User: The target is a DUF4253 domain-containing protein, or possibly one domain of it.

Target sequence: MEWTAAIADLDAAGFPMLCALTPYGDAVFNQRQMPLLLAELDRLPAACGGEWVAQARELCQVVERGSHLYLWFLGD

Starting nanobody sequence: QVQLVETGGGLVQAGGSLRLSCAASGSTFSSYAMGWFRQAPGKEREFVATISRSRGSTYYADSVKGRFTISRDNGKNMVYLQMHSLKPEDTAIYYCAAAESFFSNHPAGYDYWGQGTQVTVSS

Predicted complex (target, then binder):
């Protein structure tokens, strides 16, 4: 999973949602959390970026616009 | 890359049962979250169920909770949808889907799709 390594060095103060991700299971976010999660994705240093960021942002936008939609980060 | 093929669709009477199968070919099936979606004529593709990769946390649409069960067999590269207490409203083409890094109860969360299998529930 490319996001696991990409976020390993992030500071929780700047990235509270991404730093709460765990390899033990899936992390779930609801539609009301999408603006904050999108803001964290937008702040990622270029070295942390990649195709997964673009994919995550696209799904976040779909979930934000919907009703009773969720986004899961797939854990190990 | 994974290829998905659904089987097990057919005609069944209301109150009946049916089991759909989805065979996956390609690498690393155990790495994917798997989902079932369905599409009735004139409607958008709707979420039915999803199962995570490992010990398989499951999530269901409210309309199927208690009636449908998603499961997976990583040894056989299979995902299943066991359907009970079928209703005419369950009539649709059922699609198997796979996701790598993220998944959702929306079709946009899935990277790979099968071609579907028809389920028709008569009254």
């Amino acid at each position: 999973m490319e996001w696991t390594a990409a976020i390993a060095d992030l500071d929780a103060a700047g990235f509270p949602m991404l730093c709460a991700l765990t390899p033990y299971g899936d992390a779930v976010f609801n539609q009301r959390q999408m603006p904050l999660l999108l803001a964290e994705l937008d702040r990622l240093p270029a070295a942390c970026g990649g195709e997964w960021v673009a994919q995550a942002r696209e799904l976040c936008q779909v979930v934000e616009r919907g009703s009773h939609l969720y986004l899961w980060f797939l854990g190990d | 890359q994974v290829q998905l093929v659904e089987t097990g669709g057919g005609l069944v009477q209301a109150g009946g049962s049916l089991r759909l199968s989805c065979a996956a070919s390609g690498s690393t099936f155990s790495s994917y979250a798997m989902g079932w979606f369905r599409q009735a004529p004139g409607k958008e593709r709707e979420f039915v169920a999803t199962i995570s990769r490992s010990r398989g946390s499951t999530y269901y649409a409210d309309s199927v909770k208690g009636r449908f069960t998603i499961s997976r067999d990583n040894g056989k590269n299979m995902v299943y949808l066991q359907m009970h207490s079928l209703k005419p409203e369950d009539t649709a083409i059922y699609y198997c889907a796979a996701a790598e890094s993220f998944f959702s109860n929306h079709p946009a969360g899935y990277d790979y799709w099968g071609q579907g299998t028809q389920v028709t529930v008569s009254s």

Model: All structures and effects on binding here are a model's predictions, presumably reasonable guesses but not measurements.

User: True or false: with asparagine in place of the binder's Ser101, numbering sequentially along each chain, it no longer binds as well.

Model: False; it is predicted to bind better. This CDR3 position keeps its backbone hydrogen bond with the target's Leu74 and adds hydrogen bonds to the target's Glu2 and Gln55. The longer amide probably reaches partners that serine cannot. This variant becomes the parent, the design that new mutations build on.

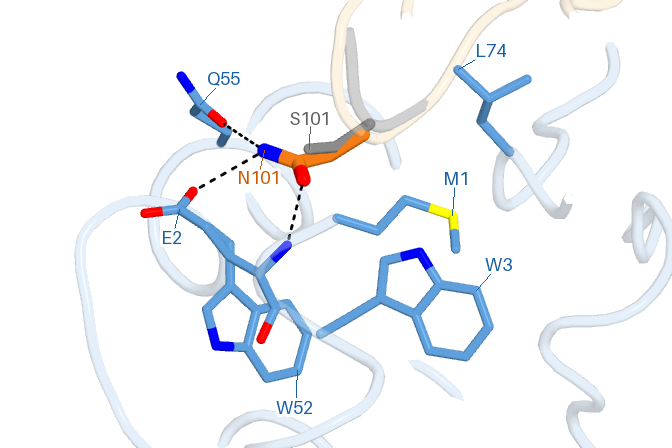
Asparagine in place of Ser101 near the target's Glu2, Gln55 and Leu74, with the old side chain gray, the new one orange and target residues blue. Only one of the repeated predictions is pictured each time, with dashes for its possible hydrogen bonds; the text counts only contacts that most of the models share.

User: Would arginine in place of Ser54, leucine in place of Phe103 and alanine in place of Ser104 hurt the binder's grip?

Model: Yes, predicted binding weakens greatly. In CDR2, Arg54 rests against the target's Asp76 where serine hydrogen-bonded to its backbone. In CDR3, Leu103 loses contact with the target's Asp26, and Ala104 lacks the hydroxyl that bonded to the backbone of the target's Tyr70. The blame cannot be apportioned from this variant, and the parent stays.

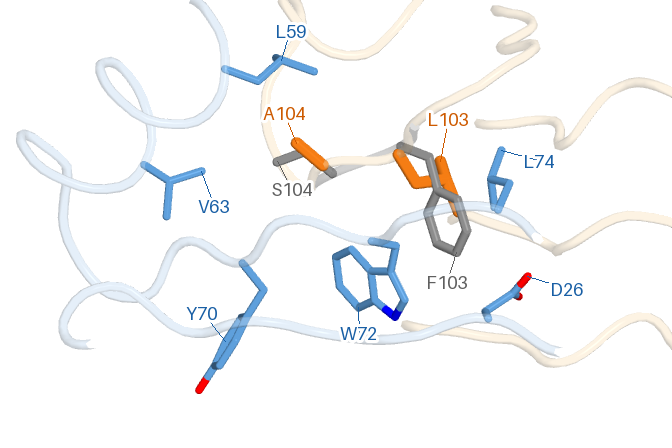
Leucine in place of Phe103 and alanine in place of Ser104, with the target's Asp26, Leu59, Tyr70 and Trp72.

User: Stronger or weaker: phenylalanine in place of Ala33, serine in place of Arg53 and valine in place of Glu100?

Model: Much weaker, with no reliable complex predicted. In the parent, Ala33 in CDR1 lies against the target's Leu74, Arg53 forms a salt bridge with its Asp76, and Glu100 only grazes the surface. Crowding at 33 or the lost charge at 53 could each contribute.

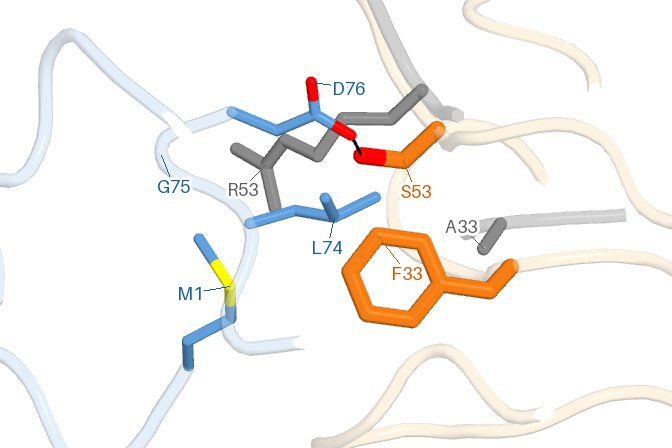
Phenylalanine in place of Ala33 and serine in place of Arg53, with the target's Met1, Leu74 and Asp76.

User: Does leucine in place of Phe103, on its own, weaken the interaction?

Model: Yes, it weakens the predicted interaction sharply. Leucine retains the contacts with the target's Trp72 and Leu74 but not Asp26. The binder's Ser52, Arg53 and Ser54 also lose polar links to the target's Asp26 and Asp76, suggesting that in this parent the ring helps seat CDR2.

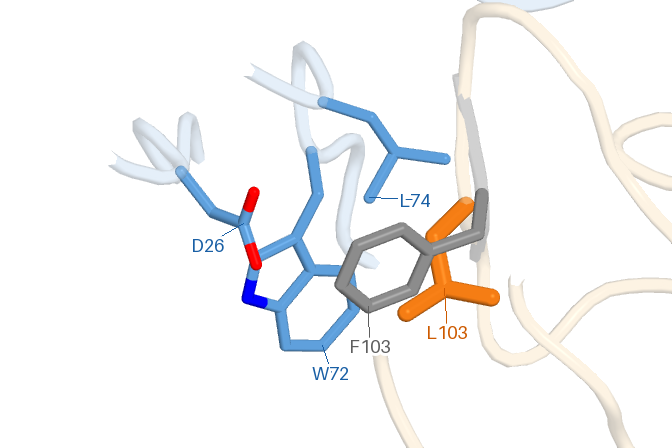
Leucine in place of Phe103, with the target's Asp26, Trp72 and Leu74.

User: True or false: with tyrosine in place of Asn105, the binder binds less well than the parent.

Model: True, far less well by prediction; the model cannot place it with confidence. Asn105 in CDR3 hydrogen-bonds to the backbone of the target's His68 and Tyr70 and touches its Leu69. A large ring probably cannot reproduce that compact amide's geometry.

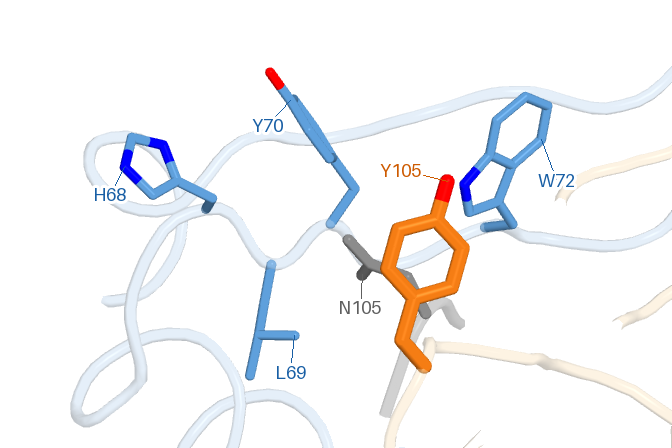
Tyrosine in place of Asn105, with the target's His68, Leu69 and Tyr70.

User: Would proline in place of Ala33 hurt the binder's grip?

Model: Yes, the predicted loss is severe, and no dependable binding position emerges. Beyond changing the contact with the target's Leu74, proline removes a backbone hydrogen-bond donor and may distort the end of CDR1.

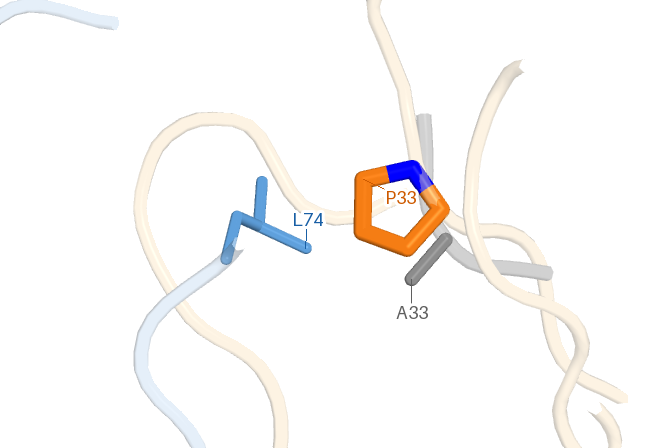
Proline in place of Ala33, beside the target's Leu74.

User: Pick the word for binding with serine in place of the binder's Tyr59: stronger or weaker?

Model: Neither; the predictions are about equal. This CDR2 position loses its hydrogen bond to the target's Asp26 but still touches Trp72. Elsewhere, the binder's Asp111 gains a hydrogen bond and its Ser54 loses one. The ring seems dispensable, though a tie leaves the parent unchanged.

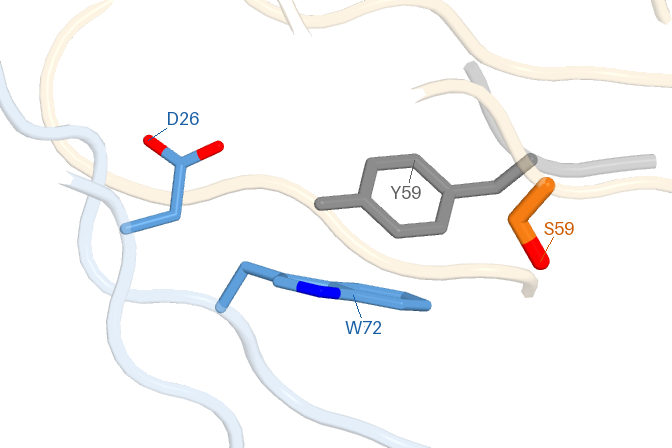
Serine in place of Tyr59, with the target's Asp26 and Trp72.

User: Do glycine in place of Arg55, alanine in place of Ser104 and tryptophan in place of Gly109 weaken the interaction?

Model: Yes, heavily in the prediction, which yields no trustworthy complex. The parent's Arg55 and Gly109 only brush the target's Tyr24 and Leu59, respectively, while Ser104 bonds to the backbone of its Tyr70. Losing that hydroxyl, loosening CDR2 or crowding CDR3 could each be responsible.

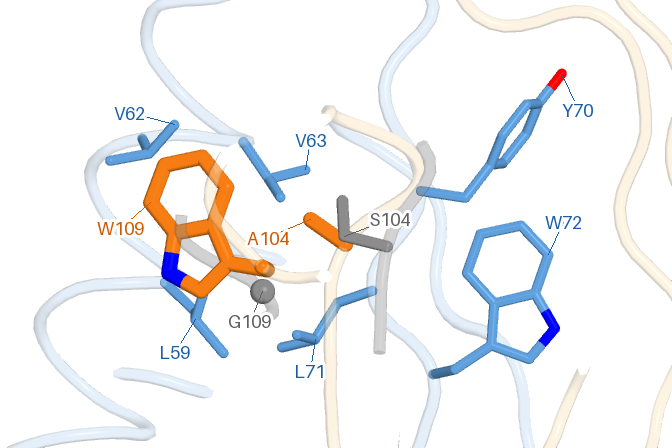
Alanine in place of Ser104 and tryptophan in place of Gly109, with the target's Leu59, Val62 and Tyr70.

User: True or false: with tryptophan in place of Phe103, the binder no longer matches the parent.

Model: True; it is expected to bind far less well, and its placement becomes uncertain. Phenylalanine fits against the target's Asp26, Trp72 and Leu74 while its backbone pairs with Trp72. The larger indole may not fit there without disturbing that pairing.

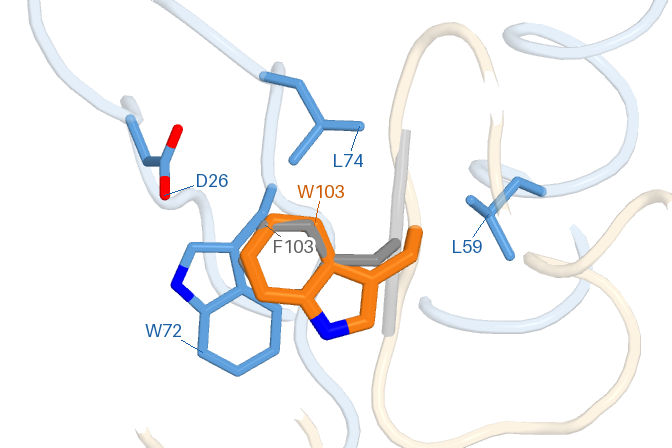
Tryptophan in place of Phe103, with the target's Asp26, Trp72 and Leu74.

User: Would arginine in place of the binder's Tyr59 hurt its grip?

Model: No, predicted binding holds steady. Arginine lies against the target's Trp72, but loses tyrosine's hydrogen bond to Asp26 and forms no salt bridge despite the opposite charge. Together with serine, it suggests a tolerant position. The parent keeps tyrosine.

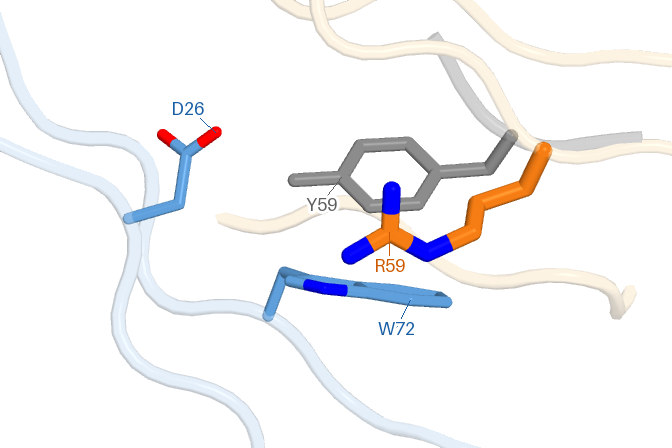
Arginine in place of Tyr59, with the target's Asp26 and Trp72.

User: Stronger or weaker with glutamate in place of Asp111?

Model: Neither; computed binding is about the same. The longer CDR3 side chain turns a glancing contact with the target's Gln55 into a hydrogen bond. An exposed bond competes with water, which may explain the lack of benefit. Asp111 stays.

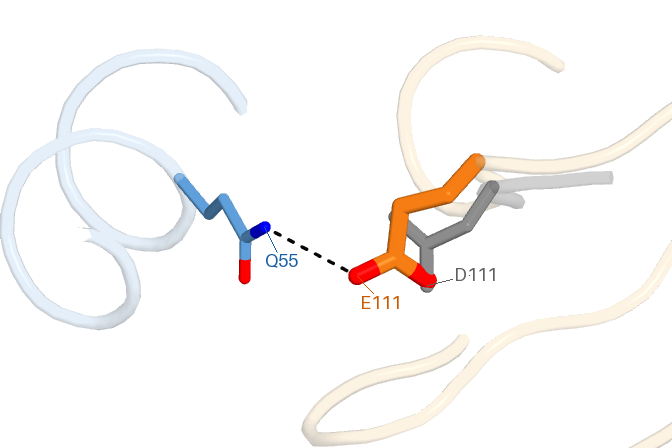
Glutamate in place of Asp111, beside the target's Gln55.

User: Do proline in place of Ala33, glycine in place of Arg55 and serine in place of Asn105 weaken the interaction?

Model: Yes, drastically in the model, which finds no convincing arrangement. Serine may be too short for asparagine's bonds to the backbone of the target's His68 and Tyr70. However, Pro33 alone has the same outcome, so this says little about the other mutations.

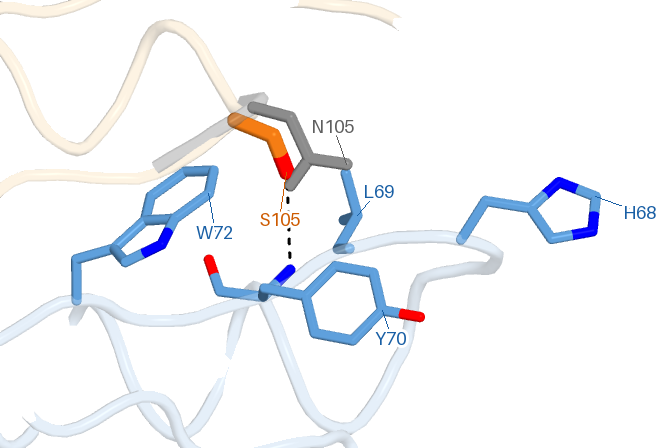
Serine in place of Asn105, with the target's His68, Leu69 and Tyr70.

User: True or false: with tryptophan in place of Asn101, the binder binds less well than the parent.

Model: True, predicted binding falls. The indole lies against the target's Glu51, Trp52 and Gln55, and the backbone bond with Leu74 survives, but the hydrogen bonds to Glu2 and Gln55 disappear. Added bulk apparently does not make up for them.

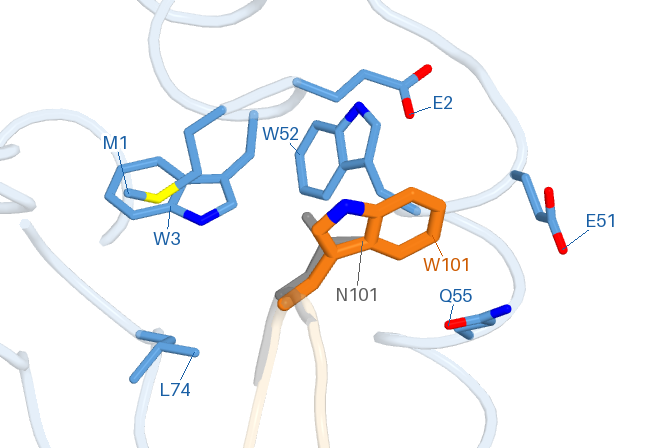
Tryptophan in place of Asn101, with the target's Glu2, Glu51, Trp52 and Gln55.

User: Would leucine in place of Asn105 hurt the binder's grip?

Model: Yes, predicted binding drops steeply, leaving no credible complex. Leucine is close to asparagine in size, but its side chain cannot hydrogen-bond to the backbone of the target's His68 and Tyr70. With the tyrosine result, this suggests that the amide itself matters.

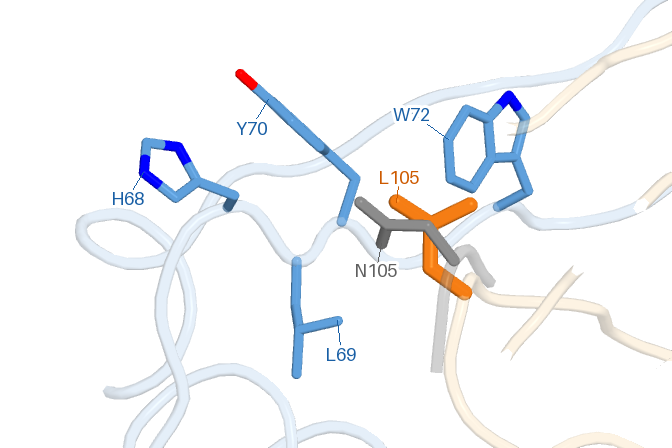
Leucine in place of Asn105, with the target's His68, Leu69 and Tyr70.

User: Pick the word for isoleucine in place of His106: stronger or weaker?

Model: Weaker, by a wide predicted margin. Both residues touch the target's Val62 and Leu69, so the local contacts do not explain it. Despite some gains elsewhere, the binder's Ser104 and Ala108 lose contact with the target's Leu59 and Val62, and Arg53 loses its salt bridge. The branched side chain may shift CDR3.

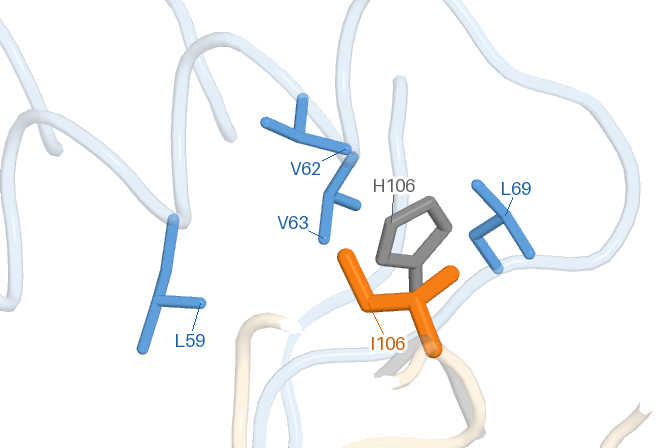
Isoleucine in place of His106, with the target's Leu59, Val62 and Leu69.

User: Do threonine in place of Ser52, threonine in place of Ser54 and aspartate in place of Asn101 weaken the interaction?

Model: Yes, the modelled interaction weakens. Thr52 trades a hydrogen bond to the target's Asp26 for contact with Leu74, while Thr54 keeps its bond to the backbone of Asp76. Asp101 loses the amide's bonds and brings negative charge close to the target's Glu2, and the binder's Arg53 loses its salt bridge. Repulsion is a plausible cause, but is not isolated.

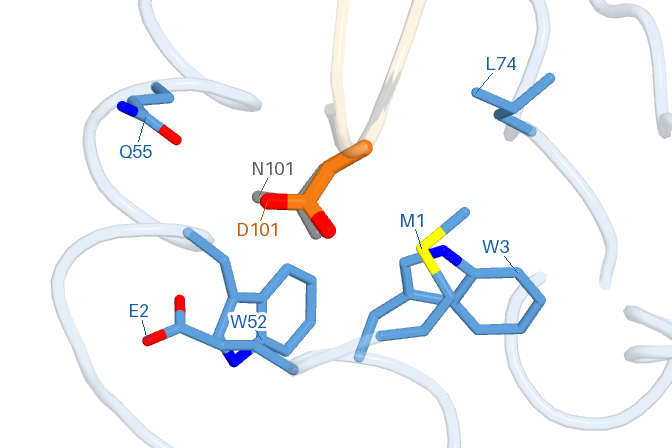
Aspartate in place of Asn101, with the target's Glu2, Trp3 and Gln55.

User: True or false: with leucine in place of Phe102, the binder no longer binds as well as the parent.

Model: False; predicted binding improves. This CDR3 residue still sits against the target's Gln55, Ala56 and Phe73, and exchanges contact with Trp52 for Leu71. The binder's Asn101 now also lies against the target's Glu2 and Trp52. A slimmer side chain may settle better between helix and strand. This is the new parent.

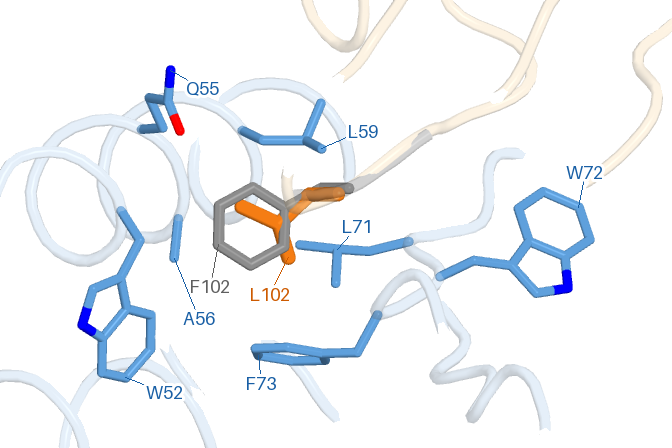
Leucine in place of Phe102, with the target's Trp52, Gln55, Ala56, Leu71 and Phe73.

User: Would isoleucine in place of Ser54, arginine in place of Ser57 and glycine in place of Ser104 hurt the binder's grip?

Model: Yes, the expected loss is large. Ile54 gains contact with the target's Asp76, while Arg57 only skims the region around its Asp26. Gly104 gives up the bond to the target's Tyr70 and the contact with its Leu59, and the binder's Ser52 and Asn101 each lose a hydrogen bond. Every variant lacking Ser104 fares badly, though always alongside other mutations.

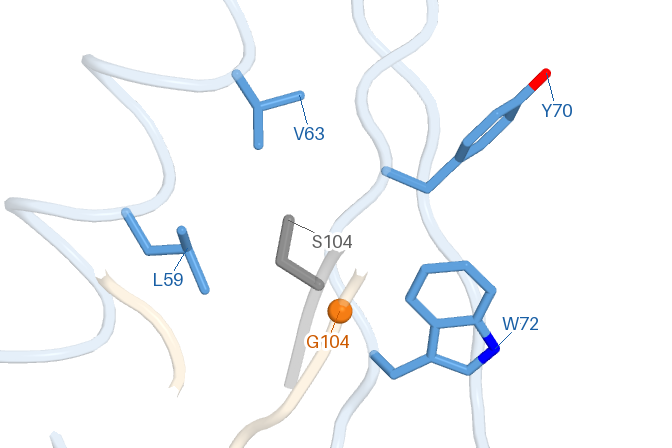
Glycine in place of Ser104, with the target's Leu59, Tyr70 and Trp72.

User: Stronger or weaker: arginine in place of Ser54, glutamate in place of Leu102 and leucine in place of Phe103?

Model: Stronger, according to the prediction, and the mutations are kept together. Glu102 preserves leucine's contacts and adds a hydrogen bond to the backbone of the target's Ala56. Arg54 rests against the target's Asp76, and Leu103 again loses Asp26. The binder's Phe47 and Thr50 now reach the target's Trp72, while its Ser52 replaces Ala33 and Arg53 against Leu74, giving up a bond to Asp26. Leu103 is harmful alone in the earlier parent, so its effect apparently depends on its neighbours; no single mutation can take the credit.

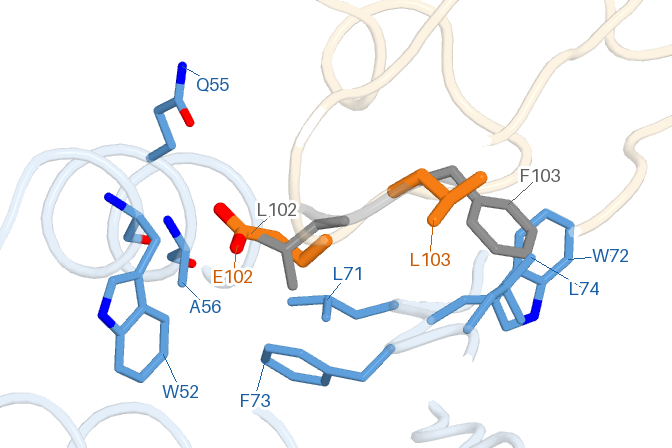
Glutamate in place of Leu102 and leucine in place of Phe103, with the target's Gln55, Ala56, Trp72 and Leu74.

User: Which design is best overall?

Model: That last variant, carrying Arg54, Asn101, Glu102 and Leu103. It is predicted to bind far better than the starting nanobody, with a confidently modelled interface.

Final sequence: QVQLVETGGGLVQAGGSLRLSCAASGSTFSSYAMGWFRQAPGKEREFVATISRRRGSTYYADSVKGRFTISRDNGKNMVYLQMHSLKPEDTAIYYCAAAENELSNHPAGYDYWGQGTQVTVSS

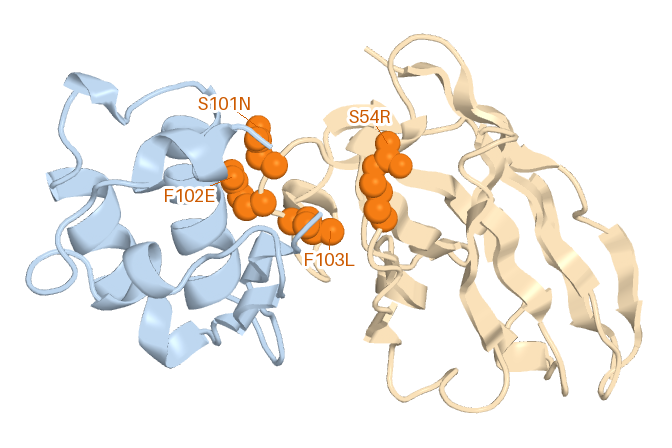
The whole final complex, with the target pale blue, the binder pale orange and side chains that differ from the start as orange spheres.

User: What does this target want from a binder?

Model: The predictions favor a CDR3 that follows the target's exposed backbone from His68 to Leu74. On the binder, that means a neutral amide at 101 to bond with the target's Glu2, and leucine or, in the final combination, glutamate at 102. Position 103 needs a hydrophobic side chain against the target's Trp72 and Leu74: phenylalanine, or leucine in the final context. Asn105 and probably Ser104 supply side-chain bonds to the target's backbone, with His106 against its Val62 and Leu69.

In CDR2, the favored design sets arginines around the target's Asp76 and hydroxyls toward its Asp26. Binder positions 59 and 111 tolerate the changes tried. The predictions argue against proline at 33, tryptophan at 101 or 103, tyrosine or leucine at 105, isoleucine at 106 and, less certainly, negative charge at 101.